Minibinder variants against a Geoalkalibacter nucleotidyltransferase domain-containing protein

Target sequence: MKPILERSRPSVSVVDFSREQLMARLRALLGGEILVSAWLIGSCARGDAKPWSDIDLILVRETDLPFVERPRLFPCLDEMGVPVDLLVYTPEEFSALENHPTSFWRQAQKERLRLI

Starting binder: SRELKLSEEDRRDLVDSFREFLVRDEGVSESDIGPRIFFRSLGGRDLRFHYYNPAEQRNKTVDVRVLGDFPLN

The predicted pose of the binder on its target:
Amino acid sequence: MKPILERSRPSVSVVDFSREQLMARLRALLGGEILVSAWLIGSCARGDAKPWSDIDLILVRETDLPFVERPRLFPCLDEMGVPVDLLVYTPEEFSALENHPTSFWRQAQKERLRLI
Amino acid sequence: SRELKLSEEDRRDLVDSFREFLVRDEGVSESDIGPRIFFRSLGGRDLRFHYYNPAEQRNKTVDVRVLGDFPLN
């Protein structure tokens, strides 16, 4: 049997909140998590988010999980009501990117705002 | 987190349909969807999918609703 899927769109948009309100809510949800640091990036960090924009985060913590599975560590973020795209790095991976950034990482460095 | 009790076949069907949904409905190129896709329940008929976009070097999160009576429990 082949399931049929449709995009589930939240009734809440990132543009319904100030950037400060988004950051405060993210900090509250992440406050009980094991993290070295957390950063807001992307359109929400730049202040140019559109009504359908996702929230983009960089999270730093120790883990043995493969990169693509790491978002499973943060079910607390389900409470945001808006999709959150997570880039979860170990401290060693984060340090390596700080020292030898890709073009993506250089852009992230320019725009990122510290949450934790 | 919420756990679904799905057969491996049903999980594969959901992942396959998600891939098709991204291509057909969201306009994502096949090459922009990595081989490993994960999902979990958000309650009811809503699922949160995660996949890797190698061109952007980013994990992507997409929420979908499962239409009809496909079994979720």

All structures and binding effects described here are computed, and it would take experiments to confirm them.

Variant 1. Asp10Arg and Ser17Ala, both in helix 1, leave predicted affinity about level with the starting binder, which remains the template for further mutations. Binder position 10 has no lasting contact with the target as either Asp or Arg. Ala17 gives up the serine's hydrogen bond to the backbone of target Pro3 but still rests against target Pro3 and Leu5, suggesting that the hydroxyl is dispensable.

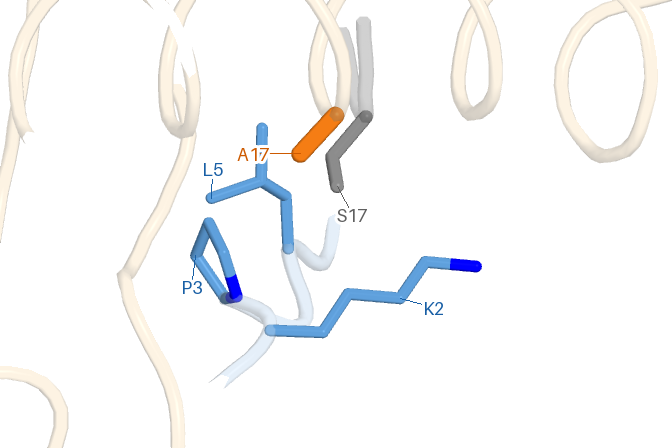
Ser17Ala near target Lys2, Pro3 and Leu5, with the old side chain in gray, the new one in orange and target residues in blue. Dashes in these pictures mark polar contacts in a single prediction; the text goes by what most predictions agree on, which may be fewer bonds.

Variant 2. Ser17Ile, Asp46Asn and Asn59Tyr together are predicted to weaken binding, and the template is kept. The variant cannot be placed reliably on the target, so only the old contacts offer clues. Binder Ser17 lies against target Pro3 and Leu5, while binder Asn59, in strand 3, hydrogen-bonds to the backbone of target Phe67 and Leu86. A bulkier residue could crowd either site. Binder Asp46 only grazes target Ser8 and seems a less likely cause, though no mutation is isolated.

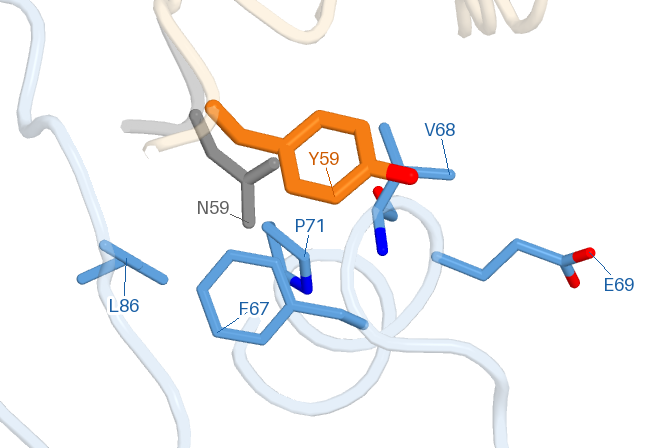
Asn59Tyr, with the variant overlaid on the earlier design's pose, near target Phe67, Val68, Glu69, Pro71 and Leu86.

Variant 3. With Arg40Leu in strand 1 and Arg58Leu in strand 3, computed binding hardly moves, and neither is adopted. The binder loses the salt bridges from Arg40 to target Asp78 and from Arg58 to target Asp56. Leu58 still meets target Leu87 and Phe104, so nonpolar contact may be enough at that position. Binder Arg48 also pairs with target Asp78, which could cushion the loss of Arg40.

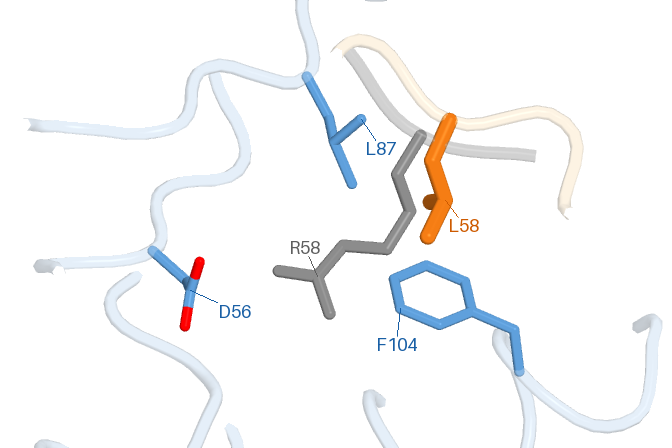
Arg58Leu with target Asp56, Leu87 and Phe104.

Variant 4. Asp13Met in helix 1 and Tyr52Ile in strand 2 make no appreciable difference to predicted affinity, so the template stands. Binder Met13 keeps the contact with target Pro3 and also reaches target Met1. Ile52 covers target Phe67 and Val68 as the tyrosine does, although binder Asn59 slips off the Phe67 side chain. This hydrophobic patch appears to accept an aliphatic partner as well as an aromatic one.

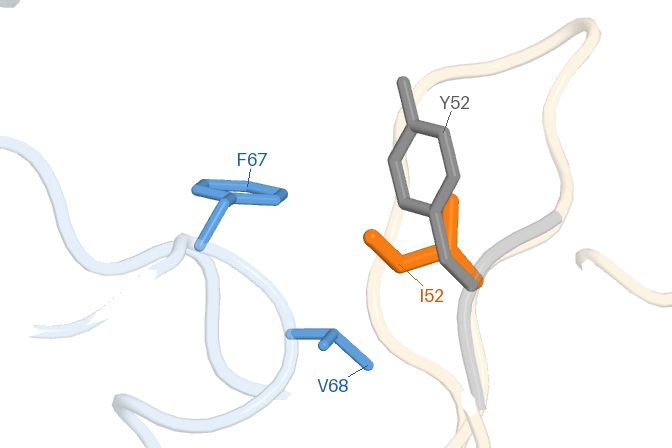
Tyr52Ile beside target Phe67 and Val68.

Variant 5. Asp46Ser in strand 2 and Arg65Lys in strand 3 leave computed binding essentially unchanged and are not carried forward. Binder position 46 loses only a marginal contact with target Ser8. Binder position 65 pairs with target Glu6 through a hydrogen bond between backbones, which lysine makes just as arginine does.

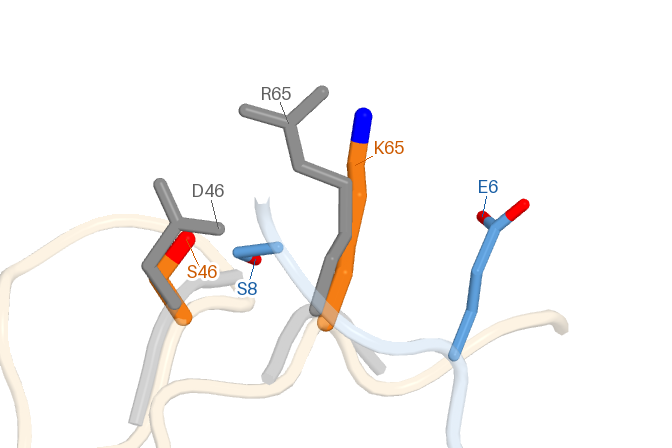
Arg65Lys and Asp46Ser with target Glu6 and Ser8.

Variant 6. The combination of Phe21Tyr, Glu26Lys and Phe38Leu is predicted to bind about as well as the template, which stays in place. Binder Tyr21 retains target Leu5 and Glu6 but loses Arg7, and the charge reversal at position 26 removes the salt bridge to that same arginine. Binder Leu38 keeps target Glu69 but no longer reaches Val68. Small gains, including a hydrogen bond from binder Asp46 to target Ser8, may compensate, or the contacts with Arg7 may simply contribute little.

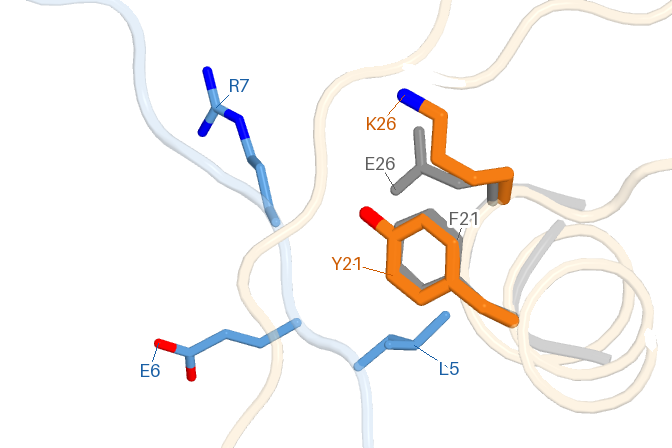
Phe21Tyr and Glu26Lys near target Leu5, Glu6 and Arg7.

Variant 7. Arg40Lys alone has a negligible effect on predicted affinity, and the template keeps its arginine. Lysine preserves the positive charge and the salt bridge from strand 1 to target Asp78, so a neutral result fits the chemistry.

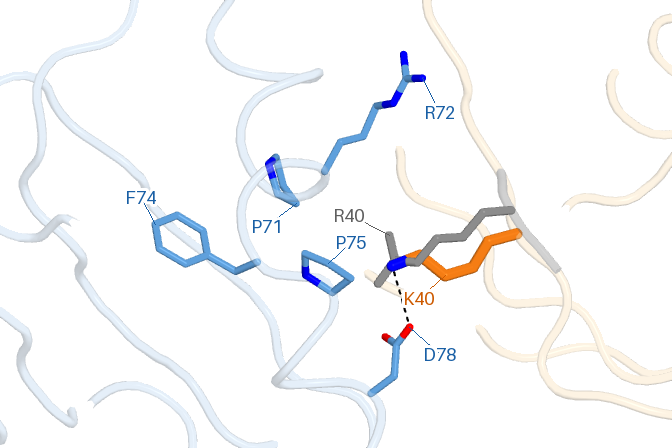
Arg40Lys with target Pro71, Arg72, Phe74, Pro75 and Asp78.

Variant 8. With Arg36Tyr in a loop and Asn59Val in strand 3, predicted affinity increases, and this variant becomes the template. Binder Tyr36 lies against target Val68, as the arginine does. Val59 trades hydrogen bonds to the backbone of target Phe67 and Leu86 for broader nonpolar contact with target Phe67, Val68 and Pro71. An unfavorable approach between binder Arg24 and target Lys2 also disappears. Better coverage of the hydrophobic face of the target helix is a plausible explanation, but the gain cannot be assigned to either mutation.

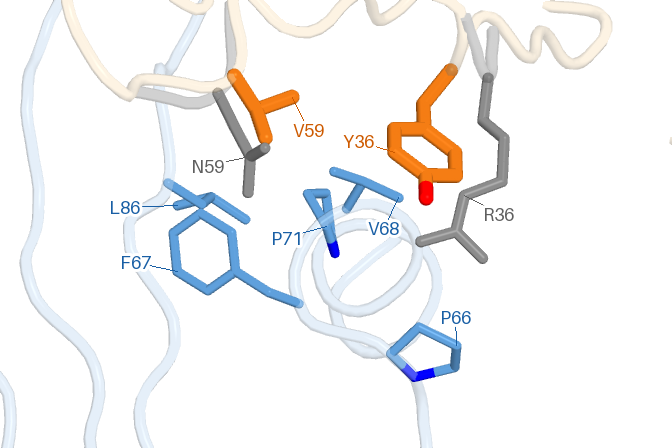
Asn59Val and Arg36Tyr near target Pro66, Phe67, Val68, Pro71 and Leu86.

Variant 9. Thr61Ala, in strand 3, is predicted to strengthen binding greatly and is taken into the template. Binder Thr61 hydrogen-bonds to target Asp85 and to the backbone of Val84. Alanine keeps only the backbone hydrogen bond to Asp85 and sets its methyl group against target Pro83. The neighborhood adjusts too: binder Tyr36 gains contact with target Glu69 and a hydrogen bond to Arg72, while binder Phe38 moves from target Val68 and Glu69 to Pro71 and Arg72. The smaller side chain probably lets the binder seat better, an advantage that would outweigh the threonine's hydrogen bonds.

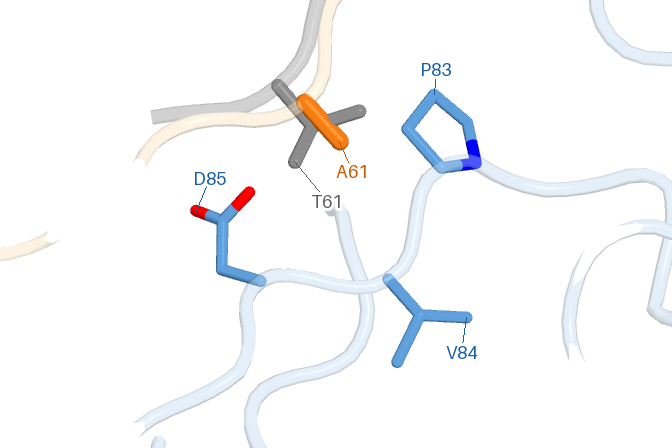
Thr61Ala against target Pro83, Val84 and Asp85.

Variant 10. Computed binding goes down sharply with Phe38Tyr, Val66Ile and Leu67Tyr, and all are discarded. Binder Tyr38 holds on to target Arg72 but loses Pro71, and Ile66 still contacts target Leu5. Tyr67, in the loop after strand 3, keeps its backbone hydrogen bond to target Ile4 but loses the nonpolar contact with that residue. Binder Arg48 also loses a hydrogen bond to the backbone of target Leu77. Each new side chain is larger, so poorer fit is plausible, with no way to single out a cause.

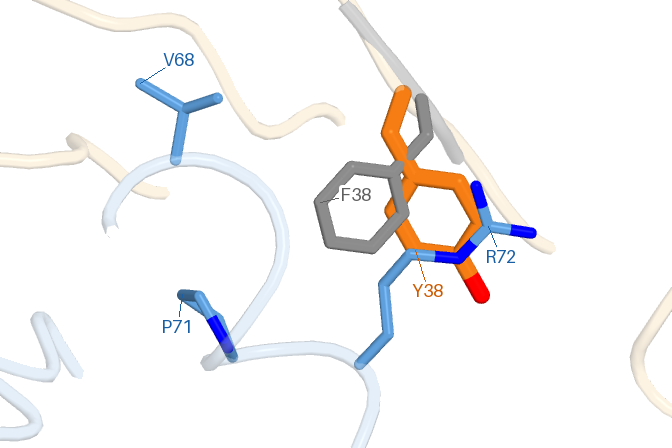
Phe38Tyr near target Val68, Pro71 and Arg72.

Variant 11. Arg2Gln, Gln57Phe and Val59Asn together raise predicted affinity, giving a new template. Near the binder's N-terminus, Gln2 drops the arginine's salt bridge to target Glu79, while Ser1 comes to rest against target Asp78. Phe57, like the glutamine, only skims target Phe67 and Leu87. Restored Asn59 again hydrogen-bonds to the backbone of target Phe67 and Leu86 and touches Phe67 and Pro71, and binder His50 gains contact with target Pro71. Asparagine may suit this site better with Ala61 nearby. However, each direction of the Asn/Val exchange comes with other mutations, so neither residue is shown to be superior.

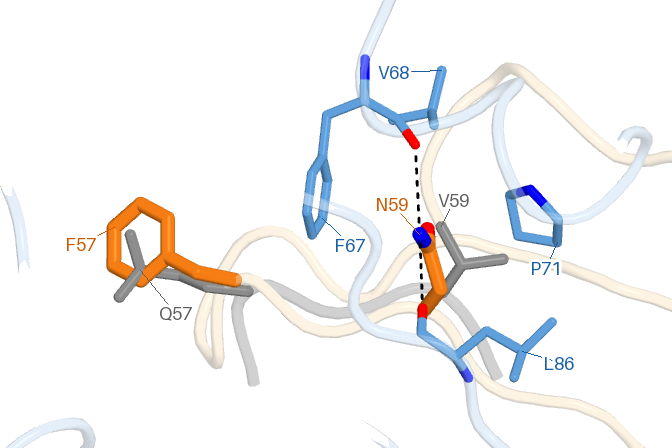
Val59Asn and Gln57Phe with target Phe67, Val68, Pro71 and Leu86.

Variant 12. Predicted affinity decreases with Leu67His, so the template retains leucine. Binder His67 keeps the backbone hydrogen bond to target Ile4, still touches Ile4 and Glu6, and even adds a hydrogen bond to Glu6. These contacts do not explain the decline. A polar ring may be a poorer partner than leucine for target Ile4, which would also fit the Tyr67 result in variant 10.

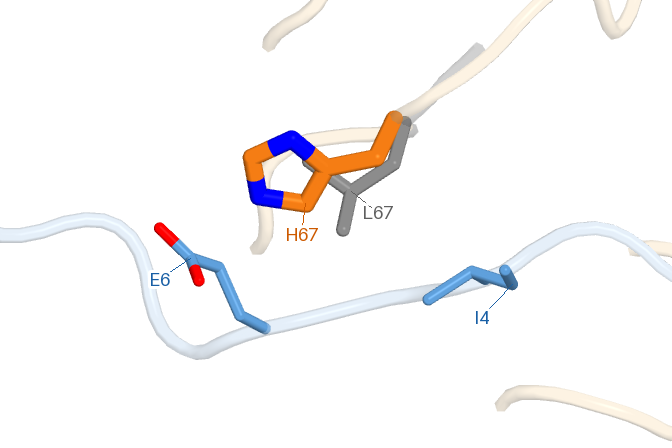
Leu67His beside target Ile4 and Glu6.

Variant 13. The reversion Phe57Gln leaves computed binding much as it is, and Phe57 stays in the template. Either side chain makes only glancing contact with target Phe67 and Leu87. This suggests that the gain in variant 11 comes from Arg2Gln, Val59Asn or both.

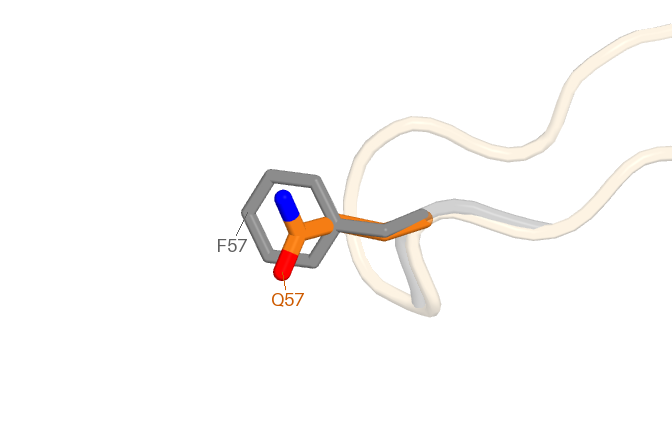
Phe57Gln, with no target residue near enough to be shown.

Variant 14. Arg65Glu is predicted neither to strengthen nor to weaken binding noticeably, and it is not kept. The backbone pairing with target Glu6 survives, and binder residues 64 and 65 gain backbone hydrogen bonds to target Ser8. With Arg, Lys and Glu all tolerated, position 65 appears to act through its main chain, whatever its charge.

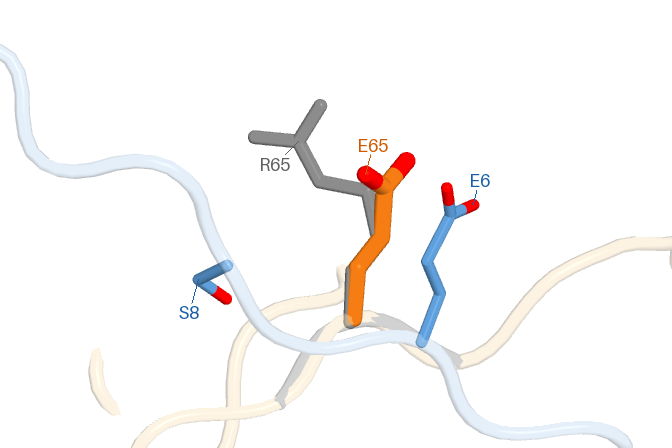
Arg65Glu with target Glu6 and Ser8.

Variant 15. Phe38Leu, Lys60Val and Val62Asp cause a large drop in predicted affinity, and the template is unchanged. No dependable model of the complex emerges, so the explanation is tentative. Valine cannot reproduce the salt bridge from binder Lys60 to target Asp85. Binder Val62 has only slight contact with target Arg7 and Pro83, but aspartate is a poor strand former and could disturb strand 3. Leu38 is tolerated in variant 6, which points toward the other mutations, although binder Phe38 has since moved onto target Pro71 and Arg72.

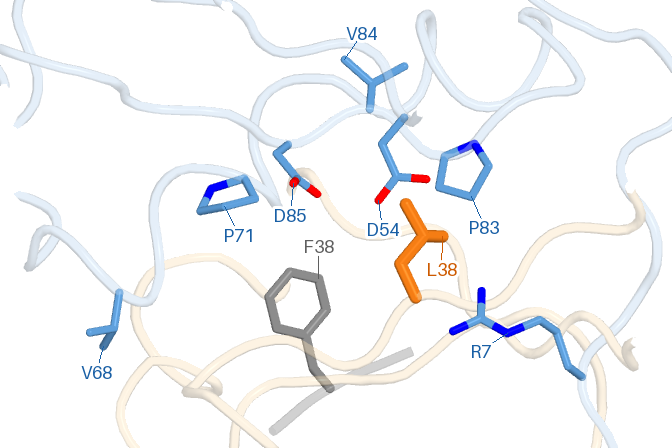
Phe38Leu, with the variant overlaid on the earlier design's pose, shown with target Arg7, Asp54, Val68, Pro71, Pro83, Val84 and Asp85.

Variant 16. The single mutation Val64Asn is predicted to weaken binding severely and is dropped. Binder Val64, in strand 3, nestles against target Leu5 and Glu6, whereas asparagine finds no stable partner and the whole binder shifts. Binder Leu14 leaves target Pro3 and binder Phe21 leaves target Glu6, while binder Phe57 moves onto target Phe67 and Tyr89. A nonpolar, strand-favoring residue at position 64 seems to anchor the binder along the target's N-terminal segment.

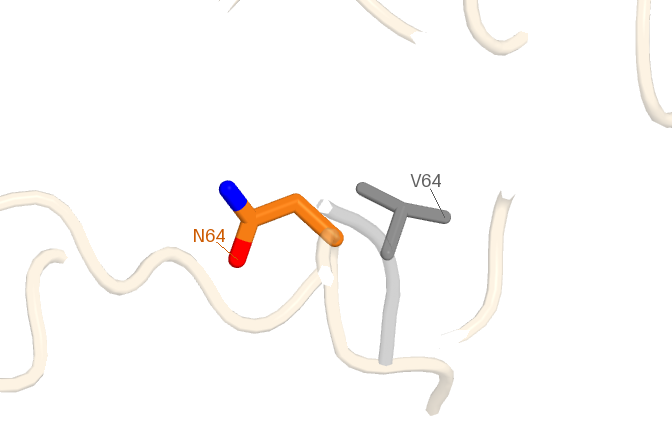
Val64Asn, with the old binder overlaid on the new pose and no target residue near enough to be shown.

Variant 17. For Tyr36Glu with Arg40His, computed binding goes down steeply, and the template is retained. Binder Glu36 still touches target Val68 but loses the tyrosine's contact with target Glu69 and its hydrogen bond to Arg72. It also brings negative charge toward Glu69. His40 loses target Pro75 and the salt bridge to Asp78, and binder Ser1 and Leu42 leave that aspartate too. Since variant 3 tolerates losing the Arg40 salt bridge, Tyr36Glu is the stronger suspect, but the template differs and neither mutation is tested alone.

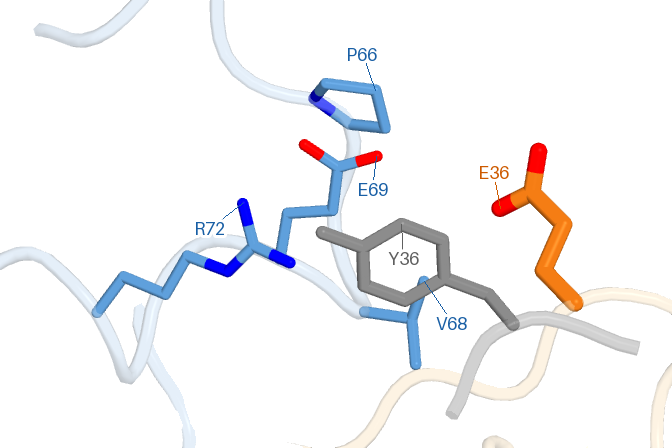
Tyr36Glu near target Pro66, Val68, Glu69 and Arg72.

The best design overall is variant 11, which differs from the start by Arg2Gln, Arg36Tyr, Gln57Phe and Thr61Ala. Its interface is modelled with confidence, and its predicted affinity is far higher than that of the starting binder.

Final binder: SQELKLSEEDRRDLVDSFREFLVRDEGVSESDIGPYIFFRSLGGRDLRFHYYNPAEFRNKAVDVRVLGDFPLN

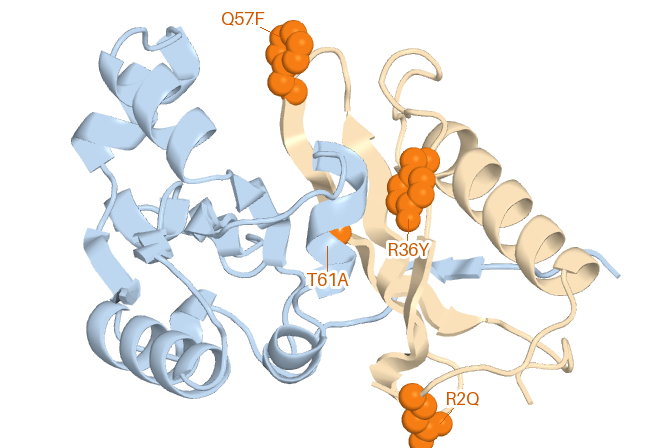
The final complex, with the target in pale blue, the binder in pale orange and side chains that differ from the start as orange spheres.

The predictions favor a binder whose strand 3 and following loop run along the target's N-terminal segment, with binder positions 63, 65 and 67 pairing by backbone with target Ser8, Glu6 and Ile4. Nonpolar side chains support this pairing: binder Val64, Val66, Phe18 and Phe21 gather around target Leu5, and binder Leu67 covers target Ile4. At binder position 61, a small alanine against target Pro83 gives the clearest predicted gain from a single mutation.

On the target helix spanning Phe67 to Arg72, the favored design places aromatic Tyr36, Phe38 and Tyr52, with a compact residue, Asn or Val, at position 59. Binder Arg48 and Lys60 supply positive charge for target Asp78 and Asp85, though their individual worth is untested. Binder positions 57 and 65 tolerate quite different side chains, and the salt bridges from positions 26, 40 and 58 appear dispensable in the starting design.

The predictions argue most directly against polar Asn at binder position 64, His at 67 and the larger Thr at 61. From combined mutations, and so with less certainty, they also discourage bulky residues at 17 or 59, added bulk at 38, 66 or 67, acidic residues at 36 or 62, and the loss of Lys60.